# DUF1877 domain-containing protein: reading a minibinder interface one substitution at a time

Our target today is a DUF1877 domain-containing protein.

Target sequence: MINFNLQSWQEEMSGLTFEFTLPTFKDERSSKTSKYLAESAFSFIEGIFFNHLPNYQNFGHWGTTEVSNQQWSHIRPVLQTLNNKLEQAENFYQLKTDLYDFQFIFDEDWRQDMVIKFAEYKVNLSQMINQIIEWFDKNIQKYNAVFINGI

Starting binder sequence: SKEKLDRLKDKFERFKQRARREREEDGPLTREEAQAVADRFAAKHGVTVTIEIVRPVAPPPGFVLVLVRVTISDGGSSIAFFVVIQVPPEELQ

The predicted pose of the binder on its target:
Amino acid sequence: MINFNLQSWQEEMSGLTFEFTLPTFKDERSSKTSKYLAESAFSFIEGIFFNHLPNYQNFGHWGTTEVSNQQWSHIRPVLQTLNNKLEQAENFYQLKTDLYDFQFIFDEDWRQDMVIKFAEYKVNLSQMINQIIEWFDKNIQKYNAVFINGI
Amino acid sequence: SKEKLDRLKDKFERFKQRARREREEDGPLTREEAQAVADRFAAKHGVTVTIEIVRPVAPPPGFVLVLVRVTISDGGSSIAFFVVIQVPPEELQ
């Protein structure tokens, strides 16, 4: 199963991760506030960020992207709507347009697992979305912008 | 062993990501930066790391992004995986 948990830094952390961090990412406070998410987990909602952040379209997945308070105000309701739709969904194909057809990390093995274990995937994805909203809400209000560091 | 090489792959990916995040310029590692990361990792872990350009990917203007195959070998076994780096356009002629 894909790891959908938004985690603090761990020395034993494995694989490629996206990093969510403060504008002062060289600061000791930033290292304690930063959160990490598996590439495969973030890929489920990456299309939403891609389509609402013009600067994400430069290097996005492989670069650093600022998310301003204004931009977050447009992204947040899209994520919340996705959560509501997840509750009614029977598979991820029913959410294809909500995810902007953005499935560029999925391989064939995950596709079969997602079909068989969809109920578990949607619960974990919904929890991930809530964790992301909580982190963004807390930090973007305080710092007026936050950053997404790609792989 | 397969398990040992899988752990080395994960460690390499984290090593590369740290280097990318420390760049002053946005974007993936350059070829020179990726080679430096591979060399440091190889020395640190007593392994061989090779980088091989496979094919281009869709680039932003002014850069060419390429898929590279990274191979880590401990002399008996090896593991290969893919990462994205950037190259000047002339390197793909």
């Amino acid at each position: 199963m894909i790891n959908f948990n938004l985690q603090s830094w761990q020395e034993e952390m494995s694989g490629l991760t996206f990093e969510f961090t403060l504008p002062t990412f060289k600061d000791e406070r930033s290292s304690k506030t930063s959160k990490y998410l598996a590439e495969s987990a973030f890929s489920f909602i990456e299309g939403i960020f891609f389509n609402h952040l013009p600067n994400y379209q430069n290097f996005g997945h492989w670069g650093t992207t600022e998310v301003s308070n204004q931009q977050w105000s447009h992204i947040r309701p899209v994520l919340q709507t996705l959560n509501n739709k997840l509750e009614q969904a029977e598979n991820f194909y029913q959410l294809k347009t909500d995810l902007y057809d953005f499935q560029f990390i999925f391989d064939e093995d995950w596709r079969q697992d997602m079909v068989i274990k969809f109920a578990e995937y949607k619960v974990n994805l919904s929890q991930m979305i809530n964790q992301i909203i909580e982190w963004f809400d807390k930090n973007i209000q305080k710092y007026n912008a936050v950053f997404i560091n790609g792989i | 062993s397969k398990e040992k090489l899988d752990r080395l792959k994960d460690k390499f990916e984290r090593f590369k990501q740290r280097a990318r995040r420390e760049r002053e310029e946005d974007g993936p590692l350059t070829r020179e930066e990726a080679q430096a990361v591979a060399d440091r990792f190889a020395a640190k872990h007593g392994v061989t790391v090779t980088i091989e350009i496979v094919r281009p990917v869709a680039p932003p203007p002014g850069f060419v992004l390429v898929l590279v195959r990274v191979t880590i070998s401990d002399g008996g076994s090896s593991i290969a995986f893919f990462v994205v780096i950037q190259v000047p356009p002339e390197e793909l002629q």

Every structure and every outcome here is computed, so please take each statement about binding as a model's prediction, not as a laboratory result.

## 1. Asp26→Asn

The starting binder is our first working design, the one each substitution is compared with until something replaces it. Asp26 sits in a loop just after the binder's first helix. Its side chain hydrogen-bonds to the backbone of the target's Thr64 and lies against the target's Phe59 and Gly63. Asparagine keeps nearly the same size but gives up the negative charge.

This design ranks far worse, and the working design stays as it was. The model finds no placement for Asn26 that it trusts, so there are no new contacts to read. Since size hardly changes, the lost charge is the likeliest reason.

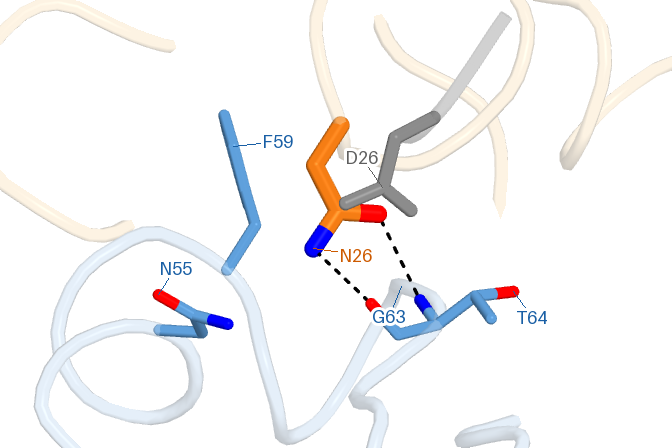
Asp26→Asn in close-up, with the old side chain in gray, the new one in orange and the target's Asn55, Phe59, Gly63 and Thr64 in blue. Each close-up shows one of several predicted models, with close polar atoms joined by dashes; a bond that most other predictions lack is treated as absent in the text.

## 2. Arg20→Met

Arg20 lies on the binder's first helix. It rests against the target's Trp62 and Gly63, and its side chain hydrogen-bonds to the backbone of the target's Gly150 and Ile151. Methionine is also long and flexible, but uncharged.

The substitution is predicted to be deleterious, though not drastically so, and the working design is unchanged. The binder takes up a different pose, in which Met20 keeps only the contact with the target's Gly63. Methionine's side chain cannot replace arginine's hydrogen bonds, which probably accounts for much of the loss.

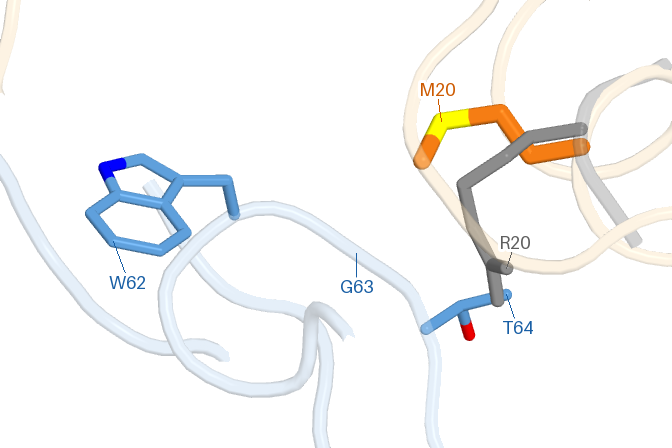
Arg20→Met in close-up, with the old binder laid onto the new pose and the target's Trp62, Gly63 and Thr64 drawn.

## 3. Gly27→His

Gly27 is next to Asp26 in the same binder loop. Having no side chain, it only grazes the target's Phe59, Trp62 and Gly63. Histidine puts a sizeable ring there.

Predicted affinity decreases sharply, and we keep the working design. No dependable pose emerges for His27. The plausible reading is bulk: a ring may not fit where glycine passes so close to the target.

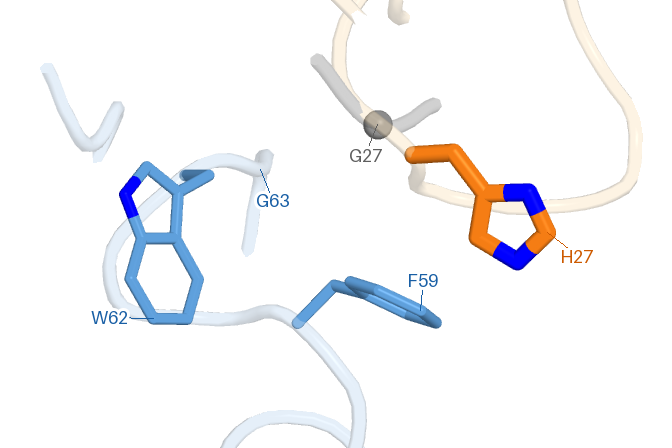
Gly27→His in close-up, with the target's Phe59, Trp62 and Gly63.

## 4. Arg21→Glu

Back on the first helix, Arg21 hydrogen-bonds through its side chain to the backbone of the target's Thr17 and Gly150. It also lies against the target's Glu19 and Asn149. Glutamate turns the positive charge into a negative one.

This design is expected to reduce affinity greatly, so it is not carried forward. The model offers no credible position for Glu21. Charge gives a sensible explanation: arginine suits the neighboring acid, the target's Glu19, while a second acid would tend to repel it.

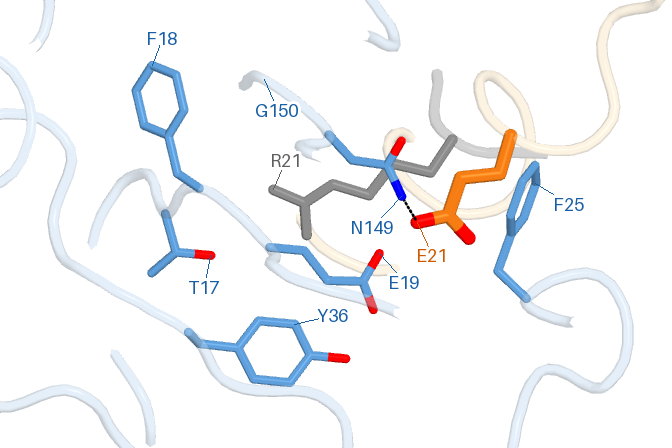
Arg21→Glu in close-up, with target residues including Thr17, Glu19, Asn149 and Gly150.

## 5. Gly27→Asp

We return to the loop glycine that skims the target's Phe59, Trp62 and Gly63. Aspartate is smaller than the histidine tried here earlier, and it is negatively charged.

It ranks far worse than the working design, which stays in place. Asp27 also leaves the model without a convincing pose. Two quite different side chains now fail at this position, so the simplest inference is that any added side chain is poorly tolerated.

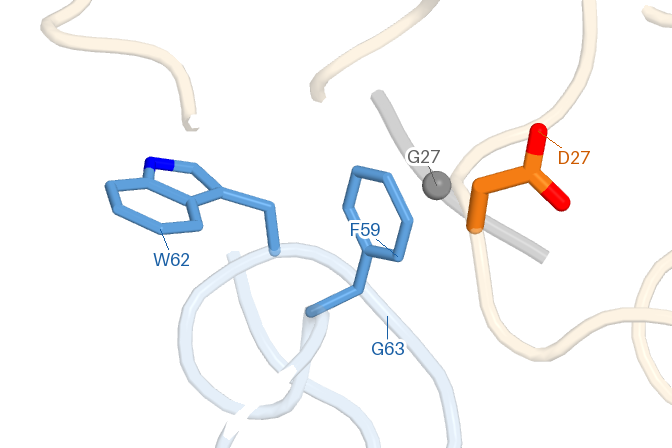
Gly27→Asp in close-up, with the target's Phe59, Trp62 and Gly63.

## 6. Asp10→Ser

Asp10 is on the first helix, where it touches the target's Ser14. Serine is smaller and still polar, but carries no charge.

The substitution is predicted to be strongly deleterious, and the working design holds. Ser10 has no pose we can rely on. Losing the negative charge may matter, but one contact with a serine hardly explains so large a drop.

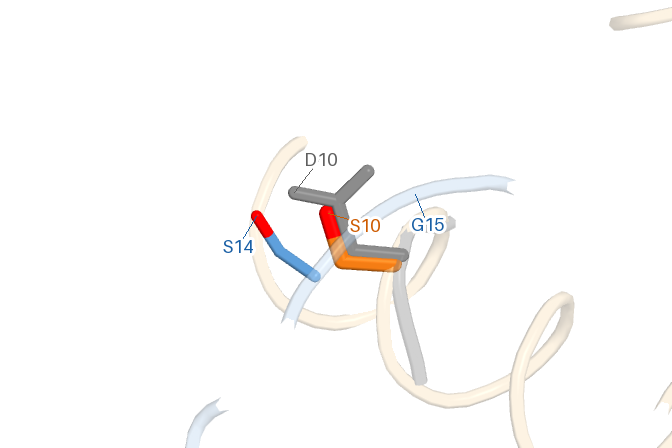
Asp10→Ser in close-up, with the variant laid onto the earlier design's pose and the target's Ser14 and Gly15 drawn.

## 7. Arg20→His

Arg20 still spans the target's Trp62 and Gly63 on one side and the backbone of Gly150 and Ile151 on the other. Histidine can hydrogen-bond, but it is shorter and usually uncharged.

Predicted affinity falls a long way, further than with methionine, and the working design remains. No pose for His20 earns confidence. Its shorter reach is a likely handicap, since the ability to hydrogen-bond does not rescue it.

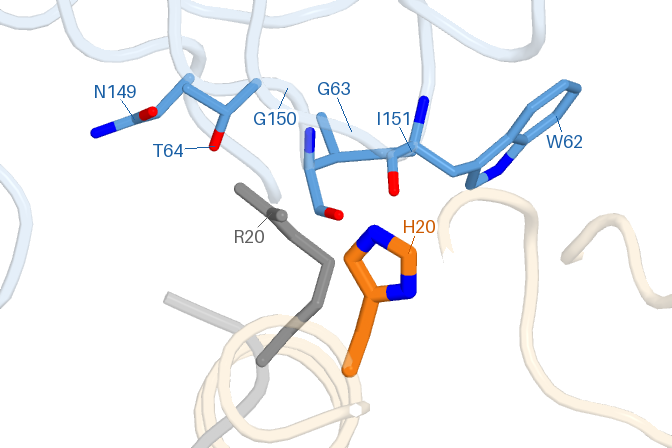
Arg20→His in close-up, with target residues including Trp62, Gly63, Gly150 and Ile151.

## 8. Glu24→Gly

Glu24 is in the loop that follows the first helix, and it makes no lasting contact with the target. Glycine removes its side chain altogether.

This design ranks far worse, so the working design is kept. The model cannot place the variant with any certainty. The contacts do not explain this result, because there were none to lose. Glycine's extra flexibility could disturb the loop, but that is only a possibility.

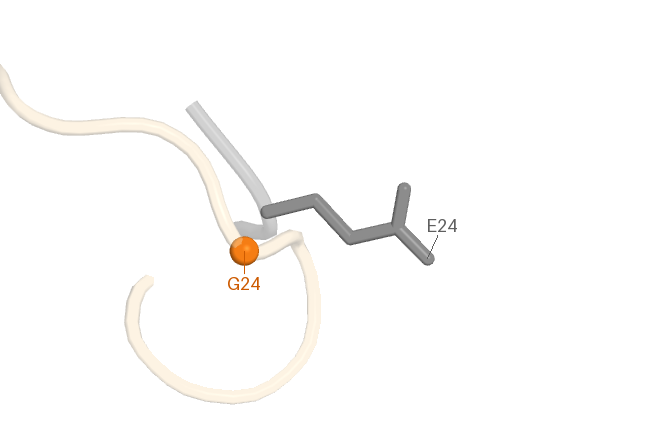
Glu24→Gly in close-up, with no target residue near enough to be drawn.

## 9. Asp26→Phe

Here is Asp26 again, hydrogen-bonded to the backbone of the target's Thr64 and set against the target's Phe59 and Gly63. Phenylalanine is large, aromatic and nonpolar. With the target's Phe59 so near, one could argue for it.

It is expected to reduce affinity severely, and the working design does not change. Phe26 yields no trustworthy pose. Its side chain has neither the charge nor the hydrogen-bonding ability of aspartate, and a nearby aromatic residue evidently does not make up for that in the prediction.

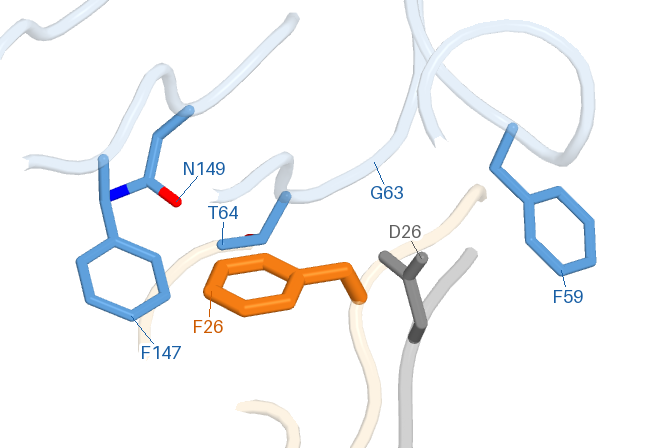
Asp26→Phe in close-up, with the variant laid onto the earlier design's pose and target residues including Phe59, Gly63 and Thr64.

## 10. Phe63→Val

Phe63 sits on the binder's second strand and packs against the target's Phe59. Valine is also nonpolar, but smaller and not aromatic.

This one ranks better, so the binder with Val63 becomes the working design. Val63 still covers the target's Phe59. Elsewhere, Arg20 gains a hydrogen bond to the backbone of the target's Trp62, and Arg21 gains one to the backbone of Asn149. Perhaps the smaller side chain lets the binder settle more favorably while keeping the nonpolar contact.

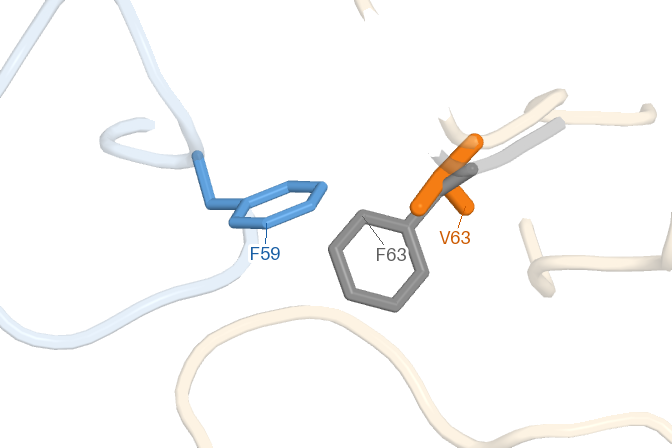
Phe63→Val in close-up, with the target's Phe59.

## 11. Glu90→Asp

Glu90 lies in a loop near the end of the binder chain, with no steady contact to the target. Aspartate has the same charge on a shorter side chain.

The substitution is predicted to be neutral, and the working design, with Val63, stands. Asp90 does not contact the target either. A modest change that preserves charge, away from the interface, would be expected to matter little.

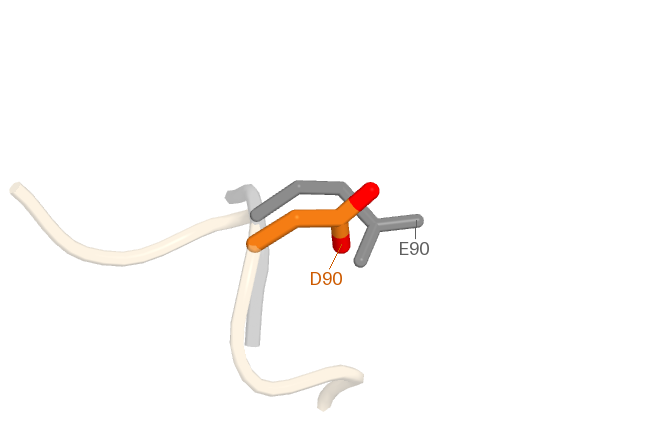
Glu90→Asp in close-up, with no target residue near enough to be drawn.

## 12. Arg21→His

In the current working design, Arg21 hydrogen-bonds to the backbone of the target's Thr17, Asn149 and Gly150, and lies against Glu19 and Asn149. Histidine is shorter and usually uncharged.

Predicted affinity decreases, though less than it does with glutamate here, and we keep Arg21. His21 retains contact with the target's Asn149, including a hydrogen bond, and the binder's Gln17 gains a bond to the backbone of Gly150. The contacts with Thr17 and Glu19 are gone, probably because histidine is too short to cover the same ground.

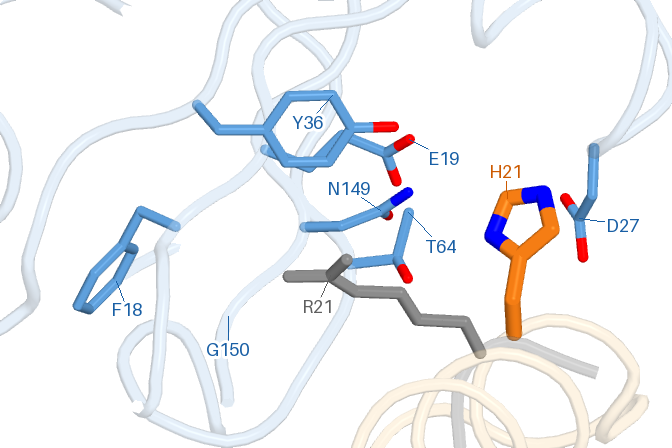
Arg21→His in close-up, with target residues including Glu19, Asn149 and Gly150.

## 13. Val84→Trp

Val84, on the binder's third strand, packs against the target's Trp62. Tryptophan would set a second large aromatic ring beside the first.

This design ranks far worse, and the working design is untouched. Trp84 gives no pose the model stands behind. Size is the probable problem: the space that holds valine may not admit a side chain this large.

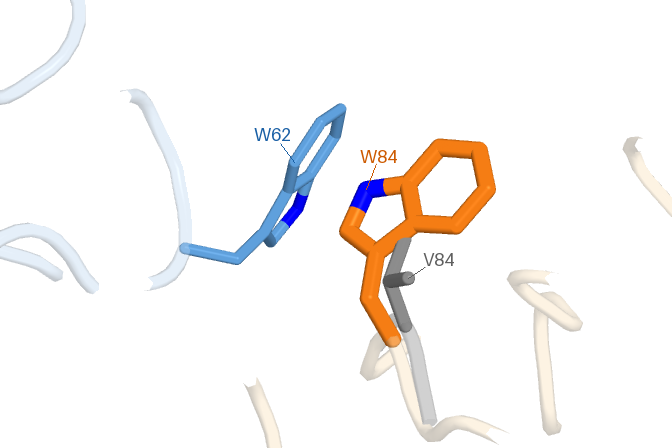
Val84→Trp in close-up, with the target's Trp62.

## 14. Asp10→Glu

In the working design, Asp10 makes only slight contact with the target's Ser14 and Gly15. Glutamate keeps the negative charge on a longer side chain.

It is predicted to be markedly deleterious, so Asp10 stays. Glu10 has no well-supported pose. Serine loses the charge and glutamate keeps it, yet both fail, which suggests that aspartate's short length matters as well. The slight contacts still leave much unexplained.

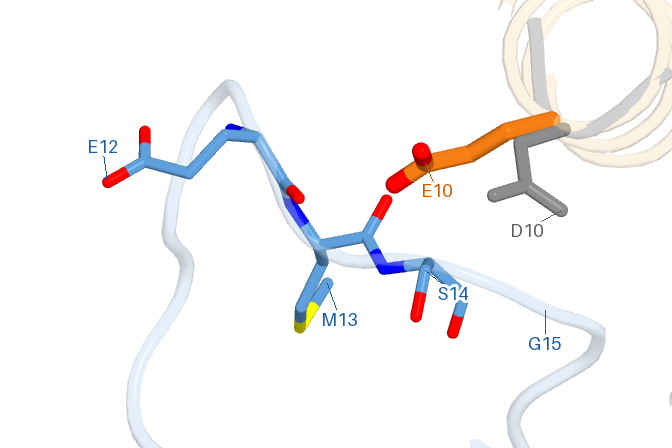
Asp10→Glu in close-up, with the variant laid onto the earlier design's pose and the target's Glu12, Met13, Ser14 and Gly15 drawn.

## 15. Arg20→Pro

Arg20 now hydrogen-bonds to the backbone of the target's Trp62, Gly150 and Ile151, and rests against Trp62 and Gly63. Proline is compact and rigid, and this position is within a helix.

Predicted affinity drops steeply, and the working design keeps its arginine. There is no reliable pose for Pro20. Proline cannot supply the side-chain hydrogen bonds, and it commonly disrupts helices, so either effect could contribute.

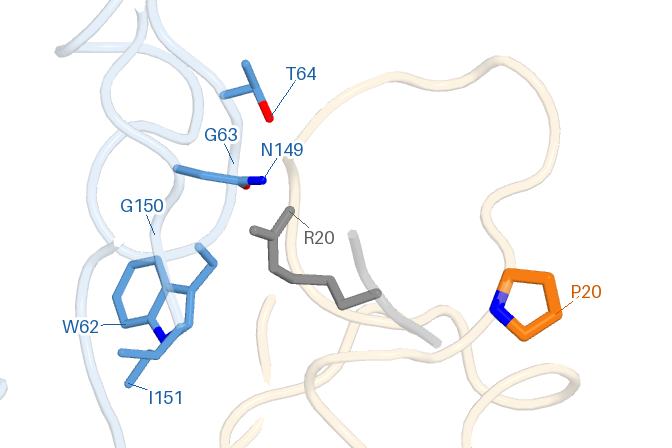
Arg20→Pro in close-up, with the variant laid onto the earlier design's pose and target residues including Trp62, Gly63, Gly150 and Ile151.

## 16. Pro60→Lys

Pro60 is on the binder's first strand and has no steady contact with the target in the working design. Lysine is long, flexible and positively charged.

The substitution is predicted to be beneficial, and the binder with both Val63 and Lys60 becomes the working design. Lys60 hydrogen-bonds to the backbone of the target's Gln57 and Asn58 and lies along Phe59. The pose shifts, and Arg21 loses its bond to the backbone of Asn149. Lysine's reach and polar end probably help by making contacts that proline's side chain cannot.

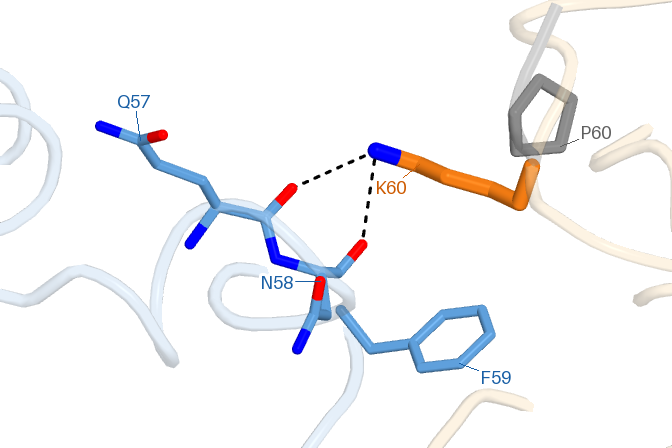
Pro60→Lys in close-up, with the target's Gln57, Asn58 and Phe59.

## The best design

The best design overall combines Phe63→Val and Pro60→Lys, and it ranks far better than the starting binder.

Best binder sequence: SKEKLDRLKDKFERFKQRARREREEDGPLTREEAQAVADRFAAKHGVTVTIEIVRPVAPKPGVVLVLVRVTISDGGSSIAFFVVIQVPPEELQ

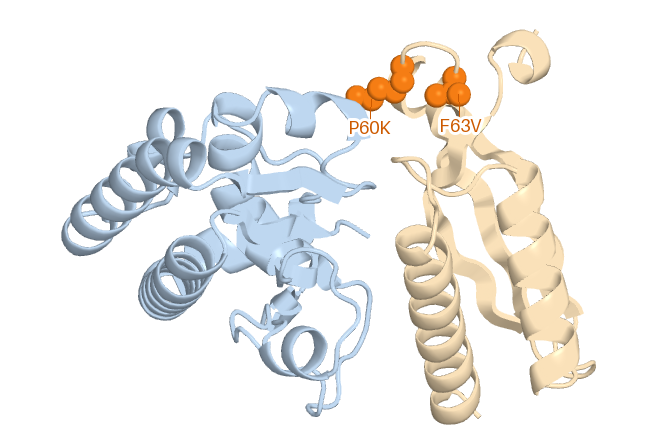
The whole complex, with the target in pale blue, the binder in pale orange and the side chains that differ from the start as orange spheres.

## What this target wants from a binder

The predictions favor a first helix with arginine at positions 20 and 21. Arg20 bonds to the backbone of the target's Gly150 and Ile151 and covers Trp62; methionine, histidine and proline all do worse. Arg21 bonds to the backbone of Thr17 and Gly150, where histidine is a poor substitute and glutamate a worse one. Asp10 is also favored over serine and glutamate, though its contacts only partly say why.

In the loop, the predictions favor aspartate at 26, facing the target's Thr64, and bare glycine at 27. Glu24 is best left alone, for reasons the contacts do not show.

On the strands, the target's Phe59 and Trp62 call for nonpolar side chains of modest size: valine at 63 rather than phenylalanine, and valine at 84 rather than tryptophan. At 60, a long, polar lysine that reaches the backbone of Gln57 and Asn58 is preferred to proline.

What to avoid, then, is bulk at 27 and 84, an acid at 21, and the loss of charge at 20 or 26. Other contacts, such as Gln17 and Glu13 against the target's Leu16, were never varied, so their importance remains open.